Nanobody variants against a Pontibacter acyl carrier protein

A lone tryptophan sits in a loop at the edge of the binding site on this acyl carrier protein from Pontibacter. Beside it lie a helical face of aliphatic and acidic residues and a second, partly acidic loop. All structures and effects on binding described here are computed predictions, not measurements.

Target sequence: MADPRTTLYKEVINLVSRLKAIAPHKLSGPKGLWENGMDIVDVVDIILAVEKKFDVVIPDEVPVYSIDDLVNYLQLRRAS

Starting nanobody, numbered sequentially along the chain: QLQLVESGGGLVQAGGSMRLSCAASGSISNFYGGWHRQAPGKQRELVAAIFRNLIQYDDSVKGRFTISRDNTKNTVYLQMNSLKVEDTAVYYCARRPRDDDPSDYYWGQGTQVTVSS

Structure prediction before any mutation:
Amino acid sequence: MADPRTTLYKEVINLVSRLKAIAPHKLSGPKGLWENGMDIVDVVDIILAVEKKFDVVIPDEVPVYSIDDLVNYLQLRRAS
Amino acid sequence: QLQLVESGGGLVQAGGSMRLSCAASGSISNFYGGWHRQAPGKQRELVAAIFRNLIQYDDSVKGRFTISRDNTKNTVYLQMNSLKVEDTAVYYCARRPRDDDPSDYYWGQGTQVTVSS
Repeated sequence: MADPRTTLYKEVINLVSRLKAIAPHKLSGPKGLWENGMDIVDVVDIILAVEKKFDVVIPDEVPVYSIDDLVNYLQLRRAS
Repeated sequence: QLQLVESGGGLVQAGGSMRLSCAASGSISNFYGGWHRQAPGKQRELVAAIFRNLIQYDDSVKGRFTISRDNTKNTVYLQMNSLKVEDTAVYYCARRPRDDDPSDYYWGQGTQVTVSS
């Protein structure tokens, strides 16, 4: 049985992968959101898409370097 | 309805400085602000952007250009120092508020920056 974090990670990495047409394994690094030719405009798109899908606002202090950064925040919101 | 007013462009001598301003007519969230430029015969390209606590510059302007914002004036600035002839372009302000449903950016009308040698 997949744990809740693994399921959430798959949801987020697949969302970003489809949005930016980048294979999921290329997004998984500690700064994966800033690789593969992506720039600040791409990260804006990713943040807005994540906020829309999960109905949240991601505060400015949350780091946005990796898929894990996003999943960490989303997991905290679900646990509250 | 968000409207952007760009100002500060014009003619400047190489090595000179210029400051561009992009004021929004309404209150917008402190989300995304950026400057793009388009030289004749080229595609529009990102010059500088500010998003959350992150700032990004194109490599060709790093160390010479500084993006900043004043949330009380709802304005994003681009300070351009040590200008070069290759900086000649139409500069466009781009803003994207968090609260808008459209998935697109609001763009200014463009302001010409011409750097003469």

In the starting complex, binder F31 and Y32 in CDR1 and A49, F51 and Q56 in CDR2 cover the target helix between I40 and L48. Binder L54 meets the tryptophan, W34, and binder R52 hydrogen-bonds to the backbone of the target loop around D60. From CDR3, R96 forms a salt bridge with target D45, and R98 with target E51 and D60.

The first variant combines Y32P and S103G. Binder Y32 rests on target V41 and V44, while S103 in CDR3 makes no lasting contact. Set against the starting design, the variant is at a predicted disadvantage. P32 still meets both valines, but the pose shifts and binder R96 leaves target L48. Proline may distort CDR1, although the added glycine could also contribute.

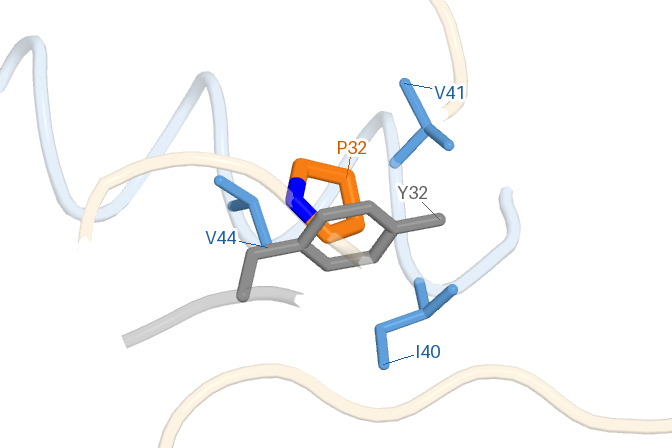
Y32P beside target I40, V41 and V44, with the old side chain gray, the new one orange and target residues blue. Only one of the repeated predictions is pictured each time, with dashes for its possible hydrogen bonds; the text counts only contacts that most of the models share.

Y32L and L54F replace the same tyrosine and the leucine that touches target W34. The model indicates improved binding, and this becomes the best design so far. L32 lies against target I40 and V44, and F54 reaches I40, V43 and V64 as well as W34. Binder S29, N30 and N53 gain contacts with target D60, I58 and P63, respectively, while R96 loses L48. Fuller coverage of the hydrophobic surface is a plausible reason, but neither change is tested alone.

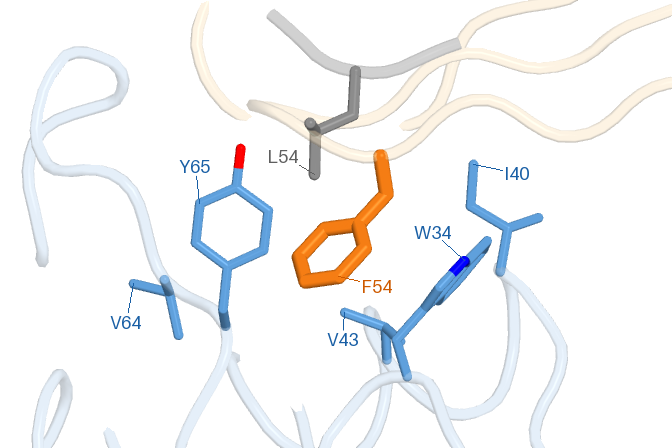
L54F among target W34, I40, V43, V64 and Y65.

S29N alters a CDR1 serine that hydrogen-bonds to target D60, and I50M a CDR2 residue that only grazes target I40. The predicted verdict is a greatly impaired binder. The variant cannot be placed reliably on the target, so no contacts are available to explain the loss.

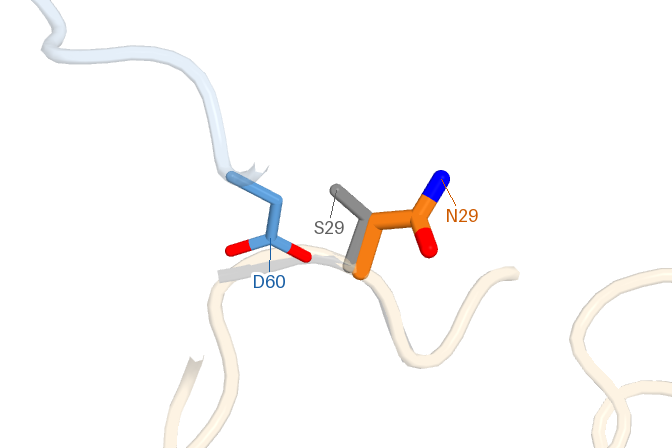
S29N beside target D60.

R52Y is paired with D100G. Binder R52 hydrogen-bonds to the backbone of target I58, P59 and V62, whereas D100 in CDR3 has no stable partner on the target. The variant is predicted to perform far worse than the best design so far. Y52 lies against target I47 and the loop but keeps only the bond to I58. Binder N30 moves its bond from target I58 to D60, and N53 leaves P63. A hydroxyl probably cannot stand in for the spread of donors on arginine.

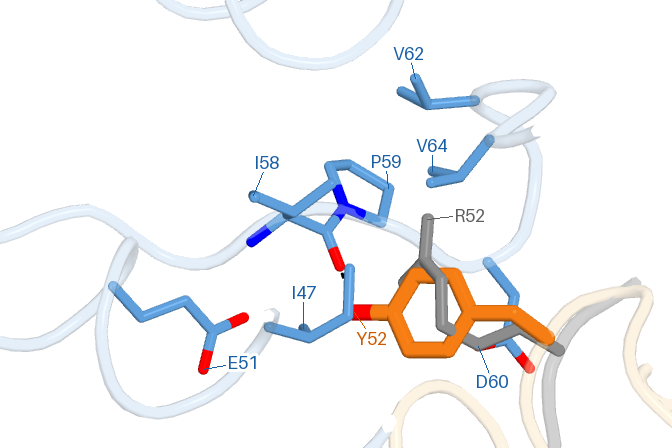
R52Y with target I47, I58, P59, D60 and V62.

The next variant carries F51L, R52H, R96Y and R98G. Besides the loop-binding arginine, these replace a ring on target I40, V43, V44 and I47, and the arginines paired with target D45 and E51. With these changes, the complex is expected to be much less stable. No dependable pose emerges, plausibly because hydrophobic cover and charge pairing are reduced together.

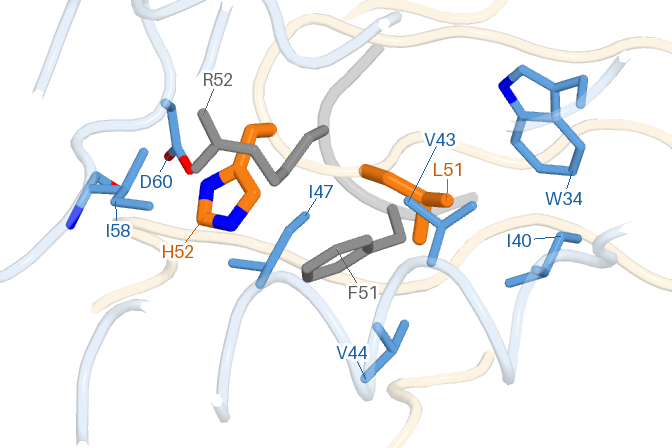
R52H and F51L with target I40, V43, V44, I47, I58 and D60.

R52K shortens the side chain bonded to the target loop, and F54Y adds a hydroxyl to the ring lying among target W34, I40, V43 and V64. In the model, this pair strongly disfavors binding. The placement of the binder is uncertain. Lysine retains the charge without arginine's hydrogen-bond geometry, and the hydroxyl may be costly to bury, so either could be responsible.

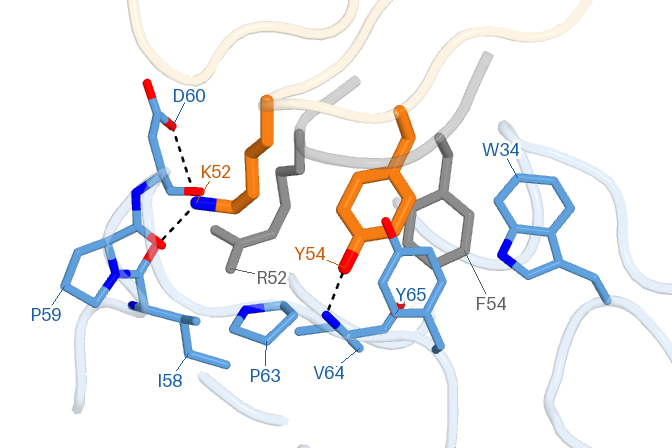
F54Y and R52K with target W34, I58, P59, D60 and V64.

R52G removes the side chain on the target loop, while R98D reverses the charge of a residue that touches target L48 and pairs with E51. In predicted binding, the best design so far holds a large advantage. The variant has no well-defined pose. An aspartate near E51 would probably be repelled, and nothing is added to replace the bonds to the loop.

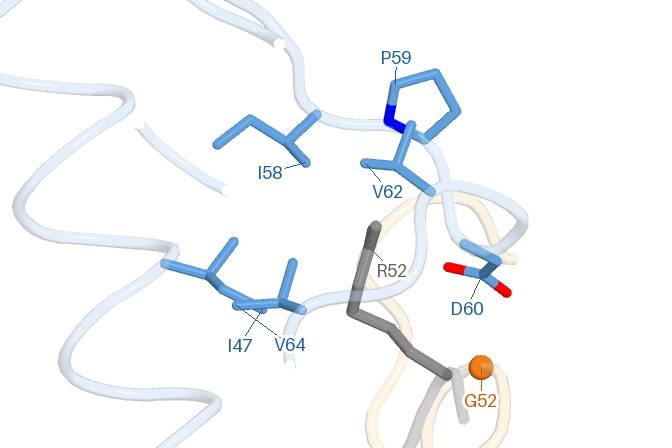
R52G with target I58, P59, D60 and V62.

F51R and R98N change the ring on the target helix and the partner of target E51. The model reports severely impaired binding and settles on no clear arrangement. Placing a charge among aliphatic side chains is likely unfavorable, and asparagine cannot maintain the salt bridge.

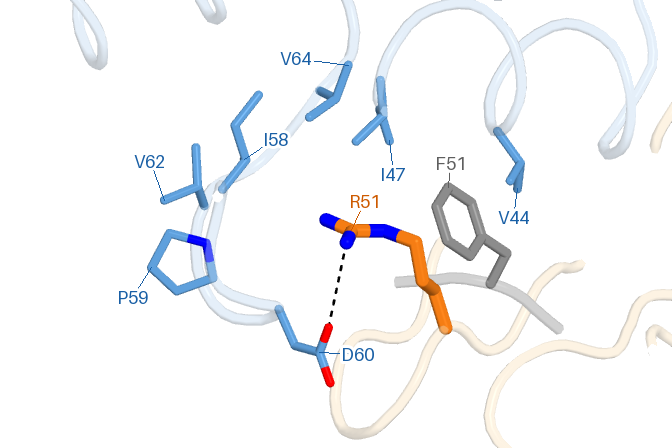
F51R with target V44, I47, I58 and D60.

F31Y, R52G, F54L and D99K come together. Binder F31 and D99 make no persistent contact at this stage, R52 holds the target loop, and F54 sits between target W34 and the helix. The computed verdict is a much poorer binder. G52 merely brushes target D60, as K99 does L48, while L54 meets only I40 and Y31 stays clear. Binder L32 gains target V41, but S29 loses its packing on D60, N30 its bond to I58, and F51 its contact with I40. The binder appears to give up contacts on both loop and helix with little in return.

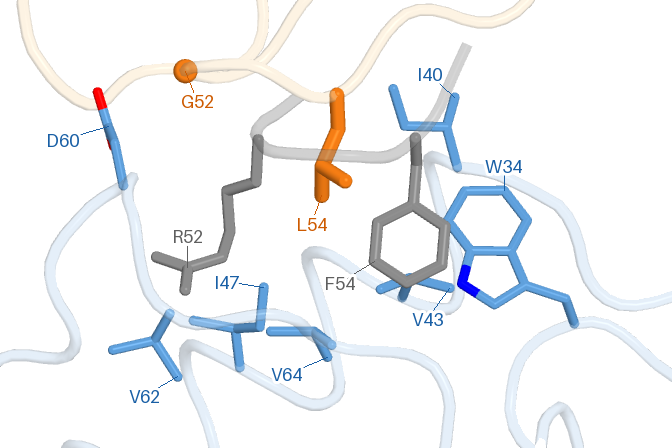
F54L and R52G with target W34, I40, V43, D60 and V64.

I50V trims a residue in marginal contact with target I40, and R52E makes the loop-binding position acidic. This variant fares far worse in the prediction than the best design so far. There is no trustworthy pose to inspect, but glutamate cannot donate hydrogen bonds to backbone carbonyls and may be repelled by target D60.

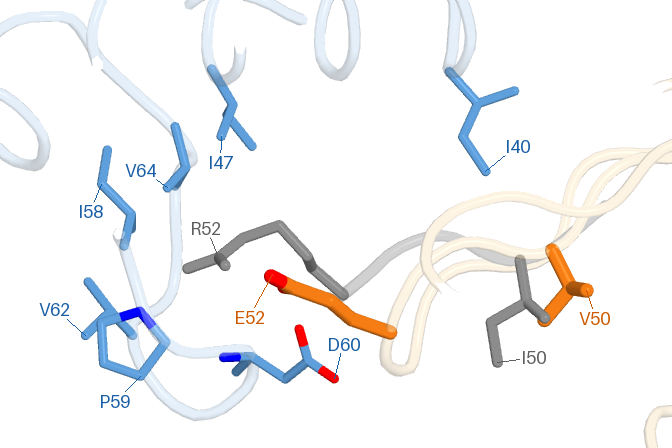
R52E and I50V with target I40, I58, P59, D60 and V62.

S29K and R52W enlarge two binder residues that both lie against target D60. If the binder acquires them, the complex is predicted to be far less stable. Its geometry is unresolved. The larger side chains may crowd the loop, and any attraction between lysine and D60 seems insufficient to compensate.

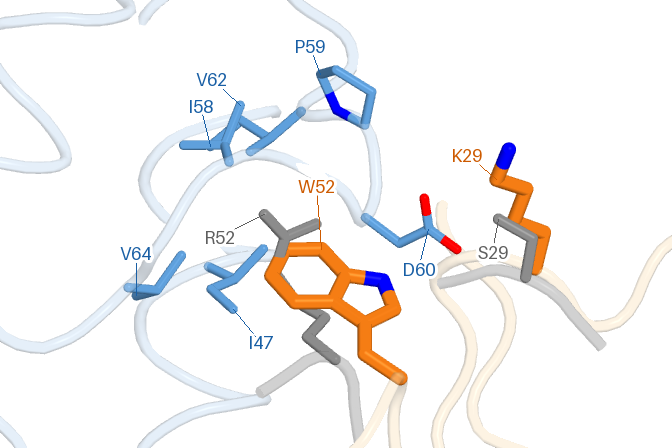
R52W and S29K with target I58, P59, D60 and V62.

G33V adds a side chain at a CDR1 position with no regular target contact, and F51Y modifies the ring on target I40, V43, V44 and I47. Together they are predicted to favor binding, and both are carried forward. Y51 keeps the same partners, V33 remains off the target, and binder N30 gains packing against target D60. These contacts explain little of the gain. Valine might steady the binder internally, but its effect cannot be separated from the tyrosine's.

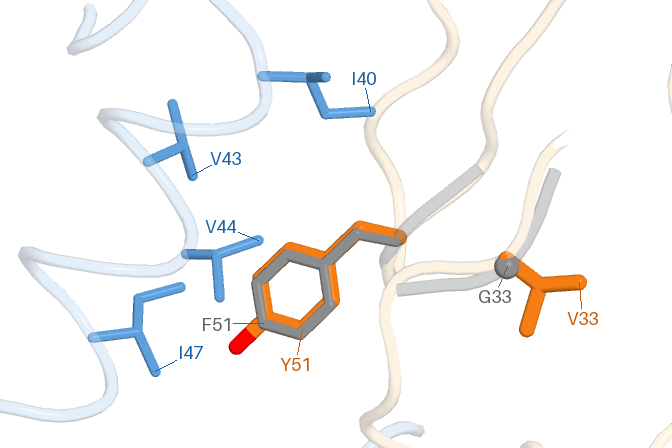
F51Y and G33V with target I40, V43, V44 and I47.

S29R and Y51T replace the serine against target D60 and the newly introduced tyrosine on the helix. The modelled comparison goes to the best design so far by a wide margin. No credible pose is found. Threonine is probably too small to cover the helix, consistent with the losses in the other variants lacking a ring at position 51, though each has additional changes.

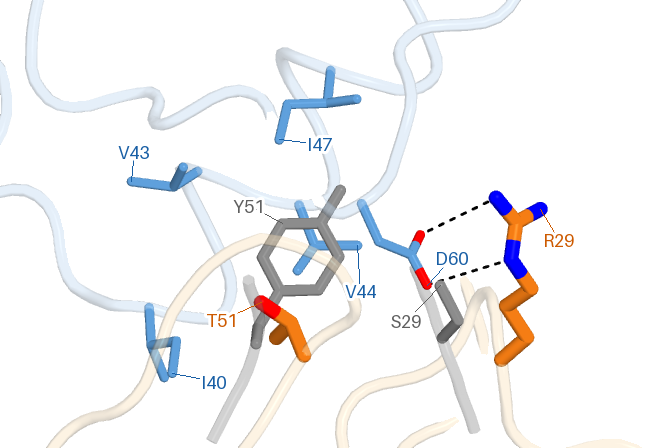
Y51T and S29R with target I40, V43, V44, I47 and D60.

S29I changes that serine again, alongside R96K at the salt bridge to target D45. The model indicates impaired binding. I29 still touches D60, but K96 lies on target V44 without the salt bridge, and binder framework residue N71 loses a hydrogen bond to D60. Either lost polar contact could account for the decline.

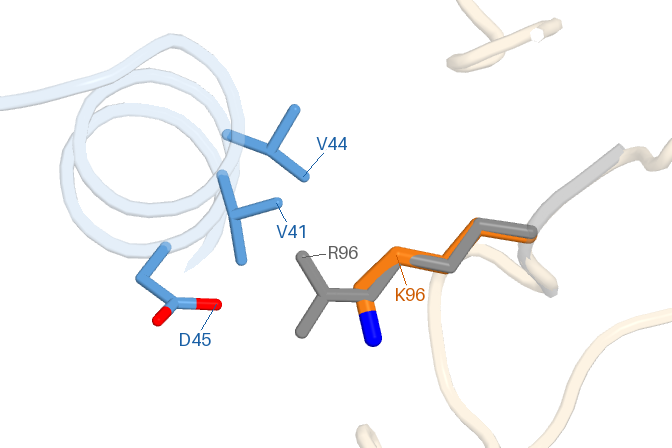
R96K with target V41, V44 and D45.

N30H is combined with F54Y. Binder N30 hydrogen-bonds to the backbone of target I58 and, through its own backbone, to D60, while F54 occupies the hydrophobic patch beside target W34. The prediction marks this as a far weaker binder. H30 bonds to D60 but no longer to I58. Y54 keeps the ring's contacts and adds a bond to the backbone of target V64, and binder R52 gains a salt bridge with D60. The contacts do not readily explain so large a loss, though the new polar interactions may not repay the cost of displacing water.

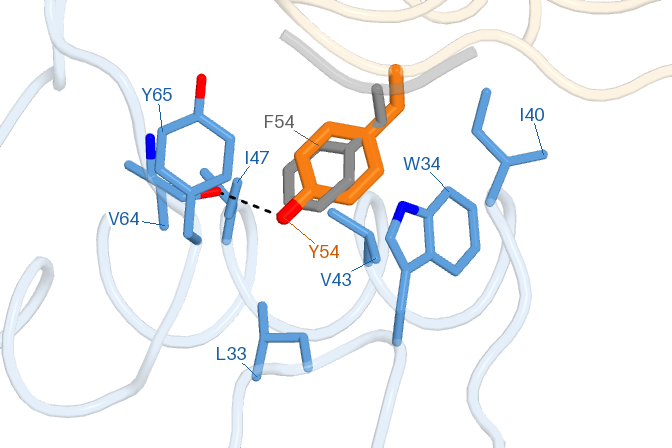
F54Y among target W34, I40, V43, V64 and Y65.

S29G, R52Y, F54V and R98F alter the binder's contacts with target D60, the loop backbone, the W34 patch and E51, respectively. Computed performance falls far below that of the best design so far. The binder finds no consistent placement, perhaps because several parts of the interface are disturbed at once.

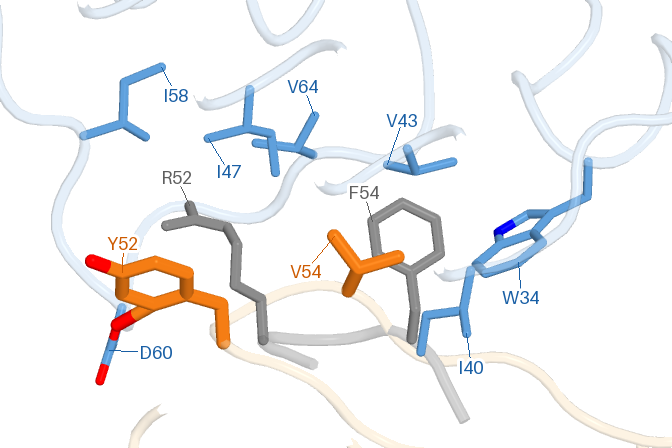
F54V and R52Y with target W34, I40, V43, I58, D60 and V64.

N30G, R52G, N53V and F54L are introduced together. Binder N30 and R52 bond to the target loop, N53 bonds to the backbone of target V64 and touches Y65, and F54 fills the patch by W34. With these changes, the complex is expected to be more stable, and they are kept. V53 forms a backbone-to-backbone hydrogen bond with target D60 and lies against E61 and P63. G30 retains its backbone bond to D60, G52 scarcely reaches that residue, and L54 sits against target W34 and Y65. Binder Y51 exchanges target I40 and V43 for D60, L32 gains V41, and N71 loses its bond to D60.

R52G and F54L also occur together in an earlier variant that does much worse, so their effect appears to depend on the surrounding sequence. Here the glycines may let the target loop approach closely enough for main-chain pairing and valine packing to replace the arginine's bonds. No single change can be given the credit.

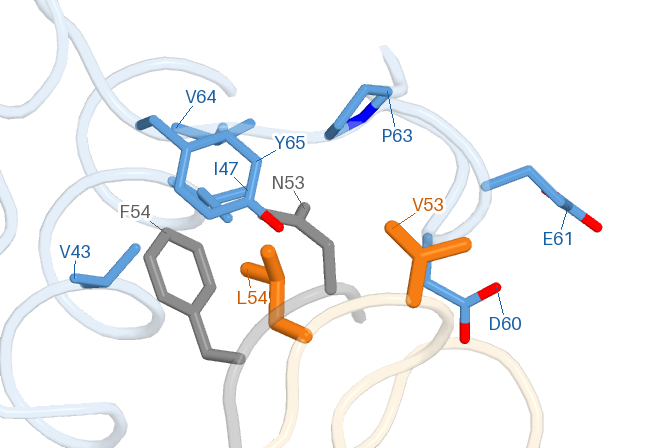
F54L and N53V with target D60, E61, P63, V64 and Y65.

This last variant is the best design overall, carrying N30G, Y32L, G33V, F51Y, R52G and N53V, with position 54 back at its original leucine. It is predicted to bind far better than the start, and its interface is modelled with confidence.

Final sequence: QLQLVESGGGLVQAGGSMRLSCAASGSISGFLVGWHRQAPGKQRELVAAIYGVLIQYDDSVKGRFTISRDNTKNTVYLQMNSLKVEDTAVYYCARRPRDDDPSDYYWGQGTQVTVSS

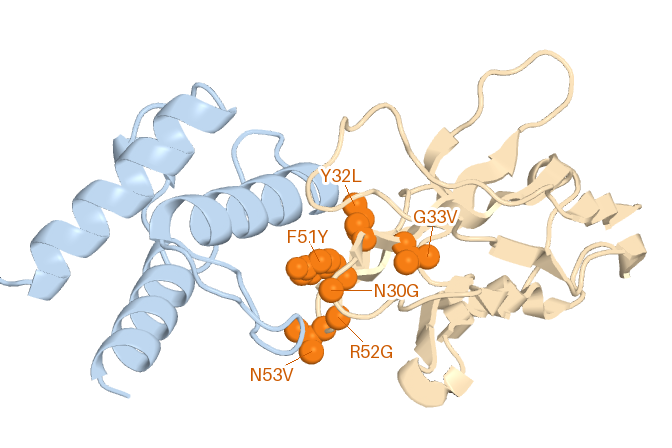
The final complex, with the target pale blue, the binder pale orange and side chains that differ from the start as orange spheres.

The predictions favor a binder that covers the target's hydrophobic helix and pairs with the acids around it. On the helix, this means leucine at binder position 32 against target I40, V41 and V44, an aromatic ring at 51 against V44 and I47, and binder A49 and Q56 against I40. Beside target W34, position 54 suits a nonpolar side chain, leucine or phenylalanine depending on its neighbors. Arginines supply the charge pairs, with binder R96 on target D45, R98 on E51 and framework R69 on D60.

The target loop around D60 calls for hydrogen bonds to its backbone, either from arginine at binder position 52 or, in the most favored design, from the main chain of V53 with glycines at 30 and 52. The predictions argue against replacing R52 without another way to hold that loop, removing the ring at 51, and replacing S29, R96 or R98, as well as against proline at 32 and tyrosine at 54. Each of these cautions rests on variants with more than one change.